# Reshaping a minibinder against ribosomal protein uS8

A tryptophan closes the chain of small ribosomal subunit protein uS8, and in this design run it lay on a strand within the binding site. The rest of the site was mostly loops, mixing hydrophobic side chains with arginines and asparagines.

Target sequence: MVMTDPIADMLTRIRNANMVRHEKLEIPASKLKREIAEILKREGFIRDVEFVEDSKQGIIRVFLKYGQNNERVITGLKRISKPGLRVYAKSNEVPRVLNGLGIAIISTSQGVLTDKEARAKQAGGEVLAYVW

Starting 90-residue binder: HLSKKEEKKQRKENKKYAKIDIRFNRRLIKMVDRLLKEGKFDAAEVKLDIDLIFLDLAALMQYGTPKQQKKVRKLEKKLKKLEAIWYAQQ

The predicted pose of the binder on its target:
Amino acid sequence: MVMTDPIADMLTRIRNANMVRHEKLEIPASKLKREIAEILKREGFIRDVEFVEDSKQGIIRVFLKYGQNNERVITGLKRISKPGLRVYAKSNEVPRVLNGLGIAIISTSQGVLTDKEARAKQAGGEVLAYVW
Amino acid sequence: HLSKKEEKKQRKENKKYAKIDIRFNRRLIKMVDRLLKEGKFDAAEVKLDIDLIFLDLAALMQYGTPKQQKKVRKLEKKLKKLEAIWYAQQ
Repeated sequence: MVMTDPIADMLTRIRNANMVRHEKLEIPASKLKREIAEILKREGFIRDVEFVEDSKQGIIRVFLKYGQNNERVITGLKRISKPGLRVYAKSNEVPRVLNGLGIAIISTSQGVLTDKEARAKQAGGEVLAYVW
Repeated sequence: HLSKKEEKKQRKENKKYAKIDIRFNRRLIKMVDRLLKEGKFDAAEVKLDIDLIFLDLAALMQYGTPKQQKKVRKLEKKLKKLEAIWYAQQ
């Protein structure tokens, strides 16, 4: 039995930690997970991310972000494309999420991009997740 | 296993967070209502928004108080009416 969906695992860990207002969490690293974490940082959904070397693939340390009164910045995360059922979109098919309050994360030939970045670069790809 | 004191603290925090999240989702539902009334919207994008709001409301049912859960069910009912309007416009 092999790992089924490491990205869904990452998103679930973030969702659970965010629900209870943890300050940080750690996730086994991978290139794709690092790229997703960097998007979350630059889009303002998380406060920061660190990459910590260990004897294996490394660790992503995610520092969660909360507003005044400890309100969640991330309201939800949804895994879209899955190993058993991949989902692709052309650049003009990538949706706006909640009229721009959220993002779509797209794996493209030009890198892992948000919906806005993918449209600007006219790049389509695999729709990994929505975050709002 | 949480102590009784820790469980009470967690319930107070959950009540506070659910209040904020209910307010947020009520505003999202108003946004969907406005988009449907204006008639100038990408239909697939509005349907996506409706689906994501339903996910938020389902999560709220897991940690809100019974009184808050009643408020969430009212929001679900409103959103179902908006979804019906969306389907009628197709």

All structures and outcomes here were computed rather than measured, with the effect of each change inferred from a predicted interface.

The starting binder used two helices. On the first, Lys16, Tyr17, Ile20 and Asp21 met the target's Asn69–Arg72 loop, while Leu28 and Met31 reached its Leu98. On the second, Glu45, Leu48 and Asp49 lined the target's Pro95–Leu98 loop, and Leu52 and Asp56 touched its terminal Trp132.

A script chose the replacements, and each trial was compared with the incumbent, the best design up to that point. Replaced residues always belong to the binder, and the residues they contact belong to the target.

## Trial 1: Lys16Gly, Asp21Gln, Leu52Phe

With Lys16Gly, Asp21Gln and Leu52Phe, predicted binding came out far weaker than for the incumbent, the starting design. Lys16 had rested against Asn69, Asp21 had formed a salt bridge with Arg72, and Leu52 had touched Trp132. The variant had no reliable placement. Glycine can loosen a helix, glutamine lacks aspartate's charge and phenylalanine needs extra room, so any could have contributed.

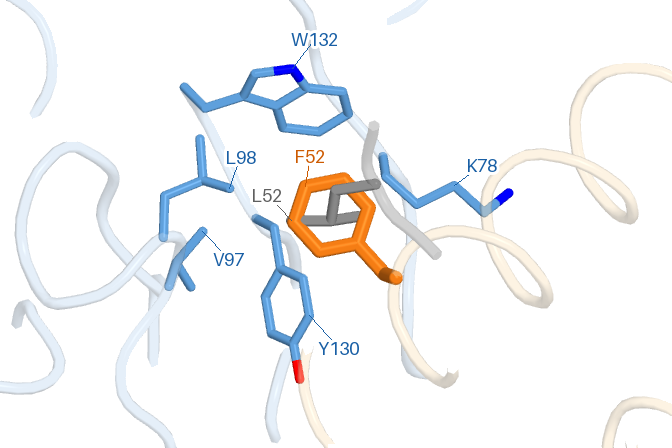
Leu52Phe near Leu98, Tyr130 and Trp132, with the old side chain gray, the new one orange and target residues blue. These views use one predicted model apiece and draw its polar contacts as dashes; the text counts only contacts that most of the models share.

## Trial 2: Glu45Leu, Ile53Val, Asp56Tyr

Modelled binding by the Glu45Leu, Ile53Val, Asp56Tyr variant trailed the incumbent's badly, and its position was uncertain. Glu45 had engaged both the charge and the backbone of Arg96, which a leucine side chain cannot do. Ile53 had only grazed Leu98. Asp56 had hydrogen-bonded to Trp132, where a rigid tyrosine ring may have fitted poorly.

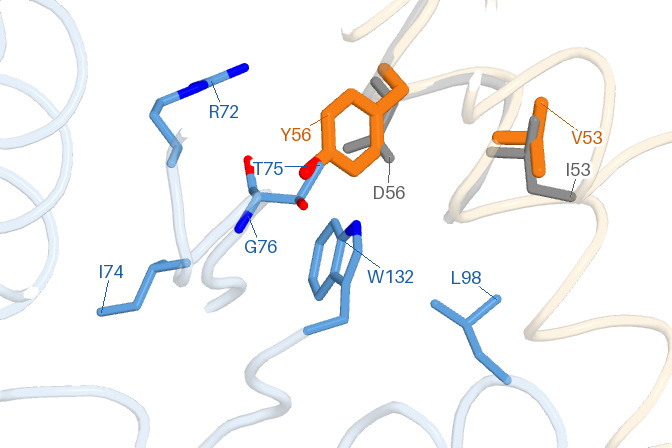
Asp56Tyr and Ile53Val overlaid near Thr75, Leu98 and Trp132.

## Trial 3: Ile20Leu, Leu28Glu, Asp49Arg

Consider Ile20Leu, Leu28Glu and Asp49Arg: predicted affinity was sharply lowered relative to the incumbent. Ile20 had leaned on Glu71. Leu28 and Asp49 had both met Leu98, the aspartate hydrogen-bonding to its backbone. No convincing complex emerged, perhaps because glutamate put charge against a hydrophobic side chain and arginine could not serve as a hydrogen-bond acceptor.

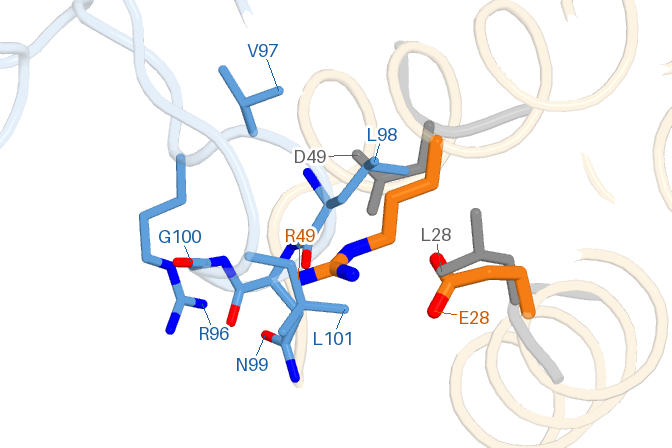
Asp49Arg and Leu28Glu overlaid near Arg96, Leu98 and Asn99.

## Trial 4: Ile20Met, Glu45Lys, Asp56Gln

Introduced together, Ile20Met, Glu45Lys and Asp56Gln gave a severely compromised computed affinity. The original residues had contacted Glu71, Arg96 and Trp132, respectively, but the variant could not be placed with confidence. Lysine would set a positive charge beside Arg96, making repulsion a plausible, though unisolated, cause.

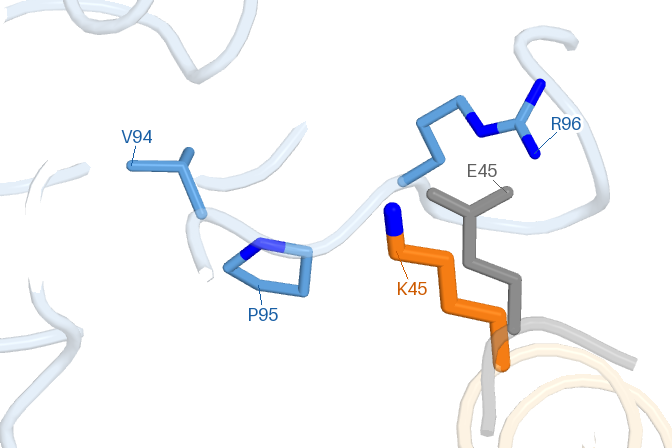
Glu45Lys beside Val94, Pro95 and Arg96.

## Trial 5: Phe24Gln, Asp49Met, Ile53Arg

The prediction for Phe24Gln, Asp49Met and Ile53Arg was greatly impaired binding, with no dependable pose. Glutamine removed the ring that had lain against Thr75, methionine removed the carboxylate that had bonded to Leu98's backbone, and arginine added charge near that same leucine. The hydrophobic and polar groups may no longer have matched the surface opposite.

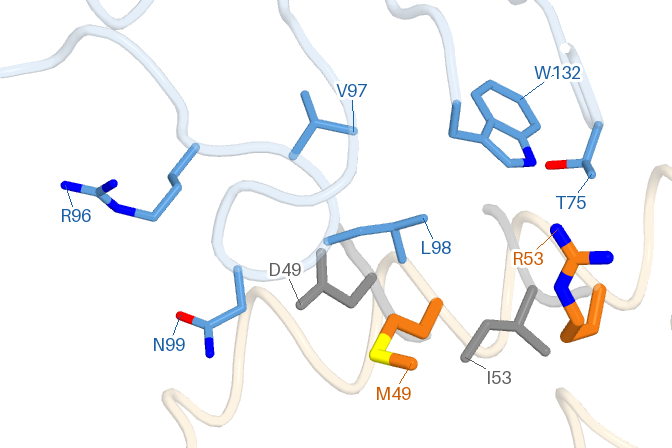
Asp49Met and Ile53Arg near Thr75, Leu98 and Trp132.

## Trial 6: Tyr17Phe, Leu28Arg, Glu45Met

For the Tyr17Phe, Leu28Arg, Glu45Met variant, the computed result was a large loss relative to the incumbent. Tyr17 had touched Arg21 and hydrogen-bonded to Asn70, and phenylalanine lacks its hydroxyl. The other replacements put charge beside Leu98 and removed the salt bridge to Arg96. With the complex unresolved, these effects could not be separated.

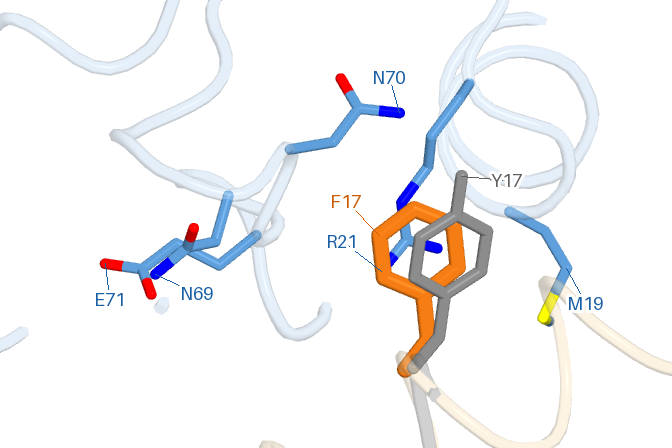
Tyr17Phe overlaid near Arg21, Asn69 and Asn70.

## Trial 7: Ile20Thr, Leu48His, Asp49Glu

With Ile20Thr, Leu48His and Asp49Glu, expected binding came out much weaker, and no clear arrangement was found. Threonine offered Glu71 less surface than isoleucine had. Histidine brought polarity where Leu48 had nestled against Pro95 and Tyr130. Glutamate kept Asp49's charge, but may have overshot the backbone of Leu98.

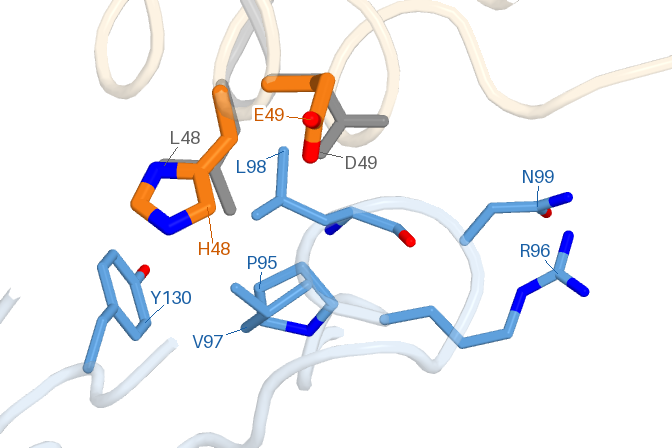
Leu48His and Asp49Glu overlaid near Pro95, Leu98 and Tyr130.

## Trial 8: Leu28Phe, Asp49Glu

Predicted binding by the Leu28Phe, Asp49Glu variant fell far short of the incumbent's. Both original residues had touched Leu98, and both replacements kept their chemical character while adding size. The model found no trustworthy pose, suggesting that at least one of these contacts depended on shape as well as chemistry.

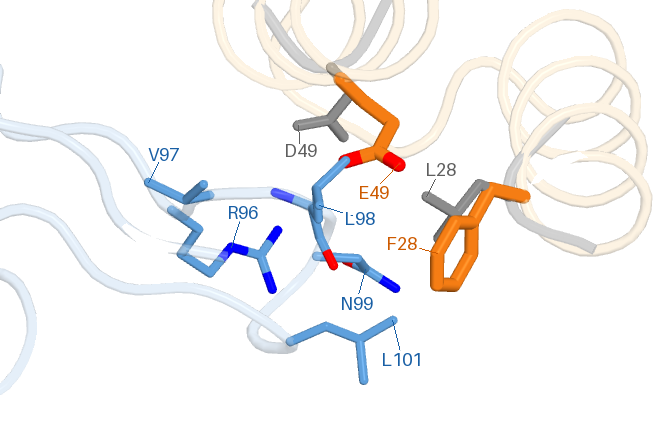
Asp49Glu and Leu28Phe overlaid near Val97, Leu98 and Leu101.

## Trial 9: Leu28Val, Leu55Gln, Tyr63Leu

Taken together, Leu28Val, Leu55Gln and Tyr63Leu lowered the modelled affinity steeply and left the binder's placement in doubt. Valine has less reach toward Leu98, glutamine is more polar than the leucine that had touched Lys78, and leucine cannot reproduce Tyr63's hydrogen bond to Arg72. Several small sacrifices may have added up.

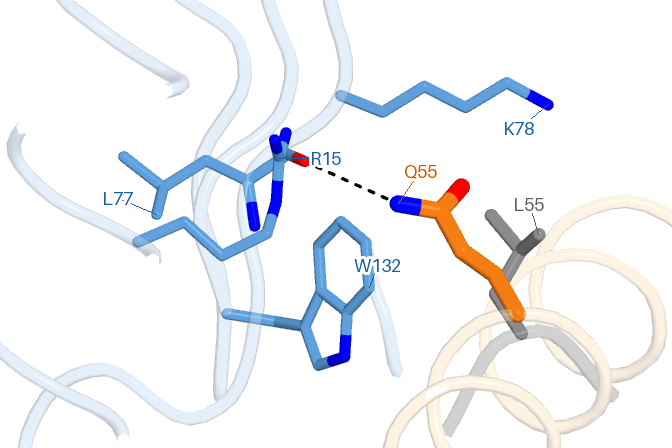
Leu55Gln near Leu77, Lys78 and Trp132.

## Trial 10: Tyr17Asp, Asp56Ala

Introduced into the binder, Tyr17Asp and Asp56Ala left predicted affinity heavily compromised. Both shortened a side chain, the first where tyrosine had reached Arg21 and Asn70, the second where aspartate had met Trp132. No credible complex formed, possibly because too little remained to span those gaps.

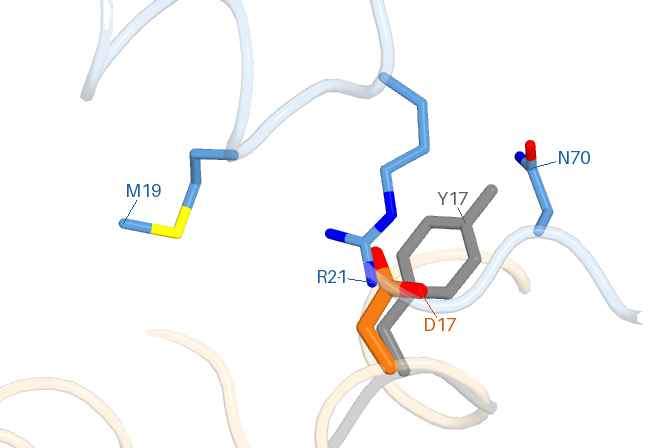
Tyr17Asp overlaid near Met19, Arg21 and Asn70.

## Trial 11: Lys16Gln, Asp21Gln, Leu48Glu

The model's verdict on Lys16Gln, Asp21Gln and Leu48Glu was strongly impaired binding, without a settled pose. The glutamines altered the contact with Asn69 and removed the charge facing Arg72. Glutamate would place a carboxylate against Pro95 and Tyr130, where shedding its water was probably costly.

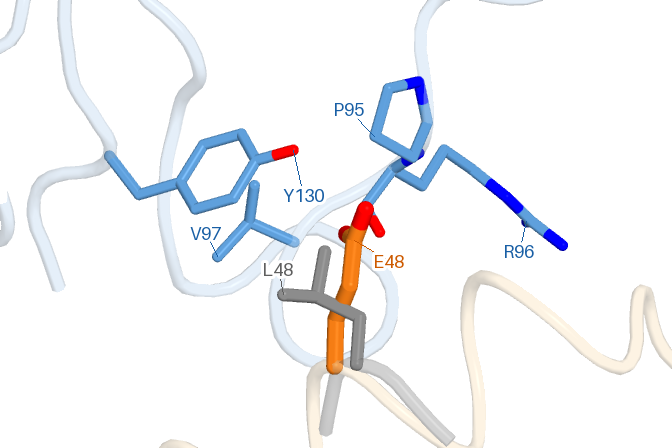
Leu48Glu overlaid near Pro95, Val97 and Tyr130.

## Trial 12: Glu13Leu, Asn14Glu, Asp56Met

For Glu13Leu, Asn14Glu and Asp56Met, the predicted result was a large gain over the incumbent, and all three were carried forward. Positions 13 and 14 had no lasting target contact before or after. Met56 gave up aspartate's hydrogen bond but still lay against Trp132, while Leu55 lost touch with Lys78.

A flexible, nonpolar chain may have suited the tryptophan ring better than aspartate, tyrosine, glutamine or alanine. The other two replacements could also have helped indirectly, so methionine could not take sole credit.

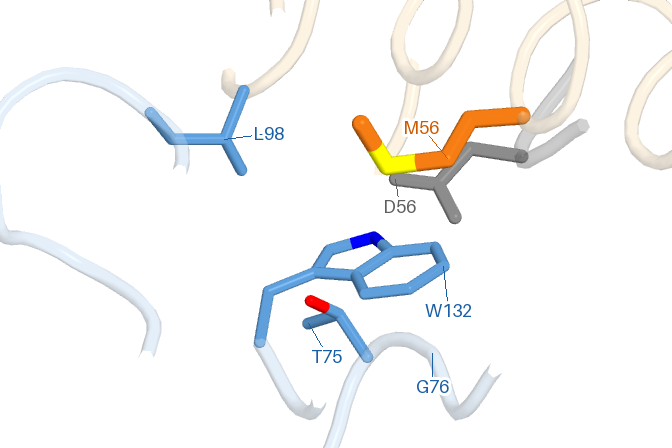
Asp56Met beside Thr75, Leu98 and Trp132.

## Trial 13: Leu35Tyr, Leu55Val

With Leu35Tyr and Leu55Val, computed binding came out far weaker than for the new incumbent. Leu35 had brushed Asn99, and Leu55 had by then been resting on Trp132. The binder moved, with Tyr35 hydrogen-bonding to Lys82 and touching Leu85, while Val55 scarcely reached Leu98. The new contacts apparently did not repay the loss of the old arrangement.

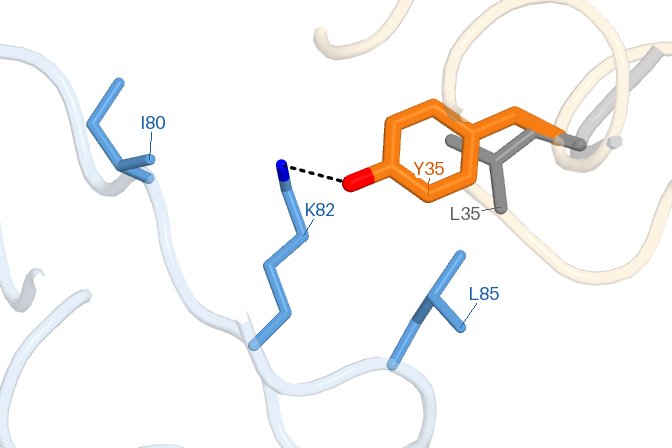
Leu35Tyr overlaid near Ile80, Lys82 and Leu85.

## Trial 14: Leu48Phe, Leu52Phe

Modelled binding by the Leu48Phe, Leu52Phe variant lagged far behind the incumbent's. Leu48 had fitted against Pro95, Val97 and Tyr130, and Leu52 against Leu98 and Trp132. The variant had no well-defined position. Two rings, one helical turn apart, may have been too bulky for this surface.

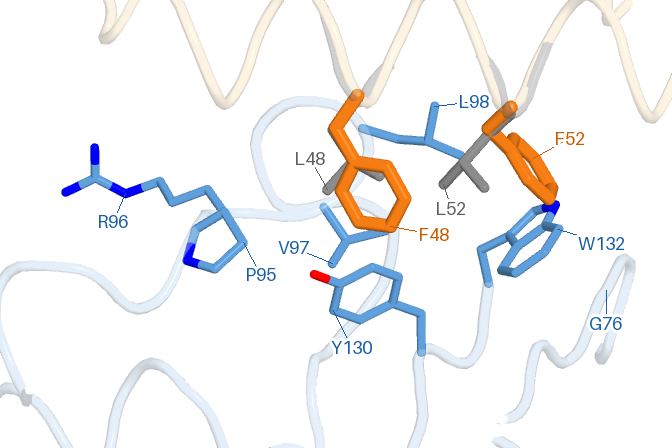
Leu48Phe and Leu52Phe overlaid near Pro95, Leu98, Tyr130 and Trp132.

## Trial 15: Tyr17Gln, Leu52Ile

Consider Tyr17Gln with Leu52Ile: predicted affinity was raised, and this variant became the incumbent. Ile52 kept leucine's contacts with Leu98 and Trp132. Gln17 gave up the hydrogen bond to Asn70, instead bonding to Arg21 and the backbone of Arg72 while lying against Glu71 and Arg72. Its amide, longer-reaching than aspartate and more versatile than an aromatic ring, plausibly suited this polar patch.

Elsewhere, Leu13 now touched Arg21, and Glu14 formed salt bridges with Arg21 and Arg72. Asp21 lost its bridge to Arg72, Phe24 left Thr75, and Met31 left Leu98. The gain could not be assigned to either replacement alone.

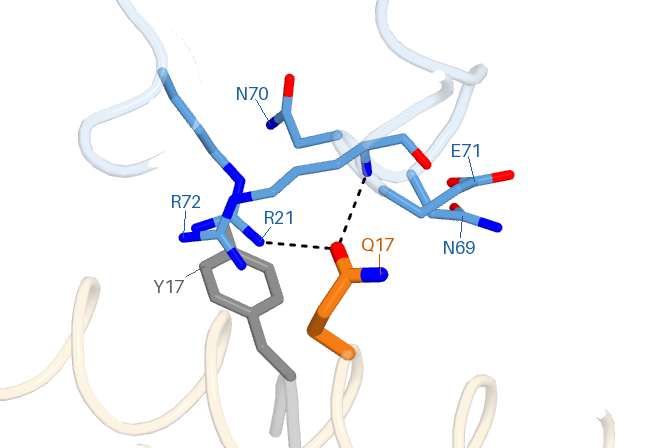
Tyr17Gln among Arg21, Asn70, Glu71 and Arg72.

## Trial 16: Leu48Ala, Asp49Pro, Ile53Phe

Introduced together, Leu48Ala, Asp49Pro and Ile53Phe cut the expected affinity drastically. The binder shifted, Ala48 lost the contacts with Pro95, Val97 and Tyr130, and Pro49 met Lys78 instead of Leu98's backbone. Phe53 lacked even isoleucine's faint contact with Leu98. Alanine was probably too small, and proline may have distorted the second helix.

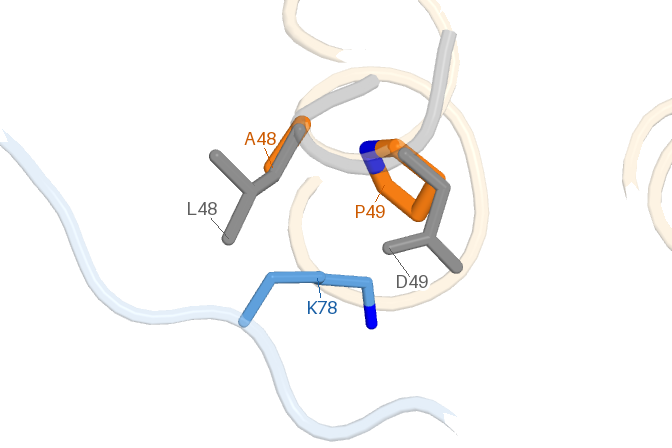
Asp49Pro and Leu48Ala overlaid near Lys78.

## Trial 17: Glu14Asn, Phe41Thr, Leu48Ile

The prediction for Glu14Asn, Phe41Thr and Leu48Ile was improved binding, and all three entered the incumbent. Restoring asparagine at position 14 removed the salt bridges to Arg21 and Arg72, leaving only a glancing touch on Arg21. Loop position 41 made no persistent contact either way. Ile48 kept Pro95 and Tyr130 but lost Val97.

Meanwhile, Asp21 regained its bridge to Arg72, Met31 returned to Leu98, and Leu55 to Lys78. A subtle reseating may have helped, though the contacts did not reveal which replacement caused it.

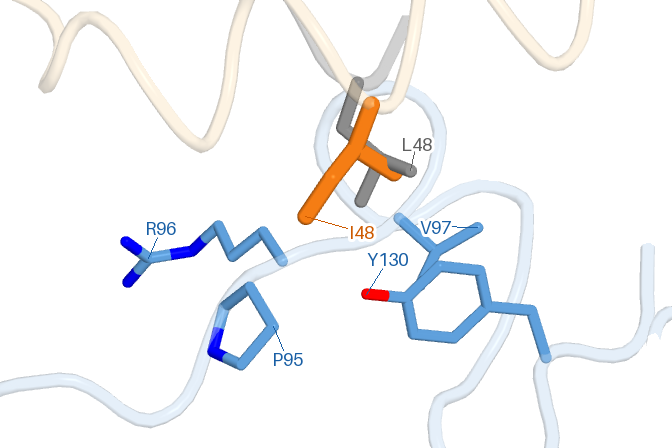
Leu48Ile beside Pro95, Val97 and Tyr130.

## Trial 18: Ile48Tyr, Asp49Phe

For Ile48Tyr and Asp49Phe, the computed result was approximate parity with the incumbent, which was retained. The binder adopted another pose. Tyr48 left Pro95 and Tyr130 for Arg15, Leu77, Lys78 and Trp132, hydrogen-bonding to the backbone of Leu77. Phe49 exchanged the hydrogen bond to Leu98 for contact with Lys78. The rings seemed to compensate by finding different partners, which said little about their fit in the original pose.

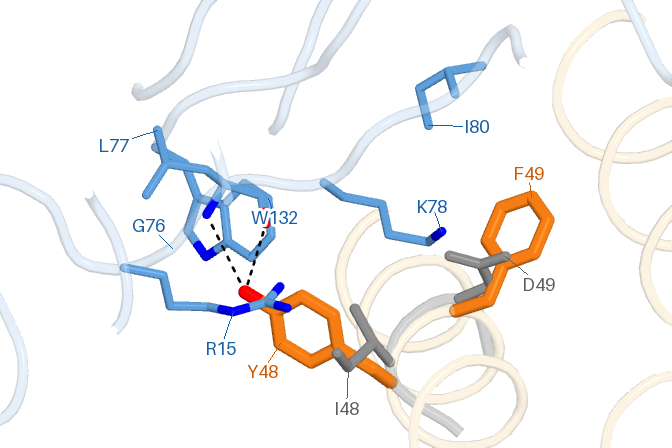
Ile48Tyr and Asp49Phe overlaid near Arg15, Leu77, Lys78 and Trp132.

## Trial 19: Leu35Phe, Asp42Pro

With Leu35Phe and Asp42Pro, predicted binding came out weaker than for the incumbent. Neither original residue had held a consistent target contact. In a changed pose, Phe35 reached Leu85, while Pro42 in the loop still had no regular partner. As with tyrosine, a ring at position 35 may have encouraged a less favorable placement, although proline could also have altered the loop.

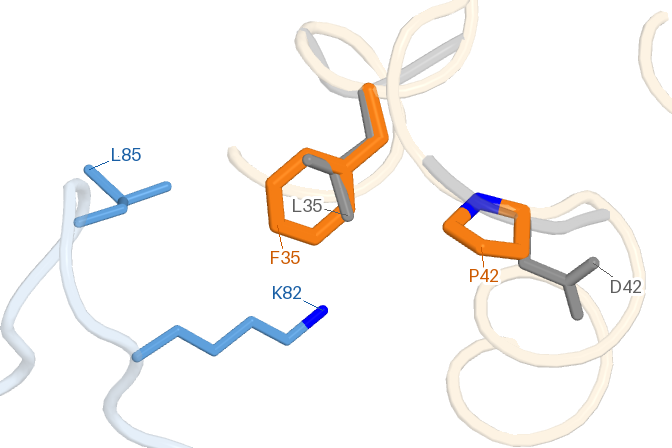
Leu35Phe and Asp42Pro overlaid near Lys82 and Leu85.

## The final design

The best design overall came from trial 17: HLSKKEEKKQRKLNKKQAKIDIRFNRRLIKMVDRLLKEGKTDAAEVKIDIDIIFLMLAALMQYGTPKQQKKVRKLEKKLKKLEAIWYAQQ

It differed from the start by Glu13Leu, Tyr17Gln, Phe41Thr, Leu48Ile, Leu52Ile and Asp56Met. Its predicted binding was far stronger, and its interface was modelled with confidence.

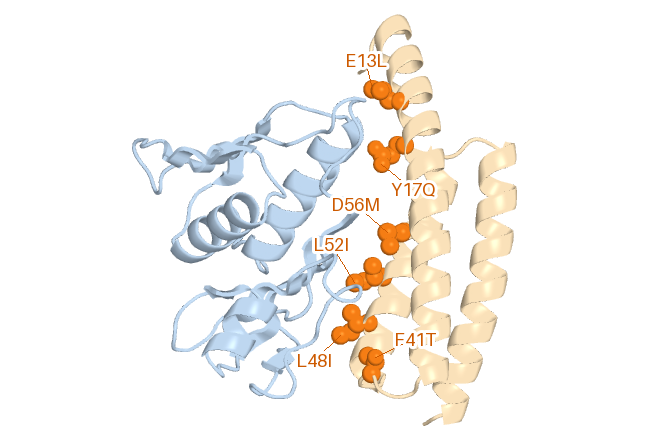
The final complex, with the target pale blue, the binder pale orange and side chains that differ from the start as orange spheres.

## What this target wants from a binder

The predictions favored medium-sized, nonpolar side chains over the target's hydrophobic surface. The binder's Ile48 met Pro95 and Tyr130, Ile52 met Leu98 and Trp132, and Met56 met Thr75 and Trp132. Leu28 and Met31 also covered Leu98, with Phe24 on Leu101 and Leu55 on Lys78.

Around this core, they favored well-placed polar groups. The binder's Glu45 and Asp49 hydrogen-bonded to the backbones of Arg96 and Leu98. Gln17 linked Arg21 and Arg72, while Asp21 supplied a salt bridge and Tyr63 a hydrogen bond to Arg72. Gln10 bonded to the backbone of Met19, and Leu13 and Ile20 rested against Arg21 and Glu71.

The predictions disfavored variants that replaced the binder's Leu28 or Glu45, put alanine, histidine or glutamate at 48, or placed phenylalanine at 52 or a ring at 35. Replacing Asp49 held level only alongside Tyr48, in a different pose. Since replacements always came in groups, these were tendencies rather than isolated effects. Overall, the models favored compact hydrophobic packing around the target's Leu98 and Trp132, bordered by polar side chains of the right length to reach its arginines and exposed backbone.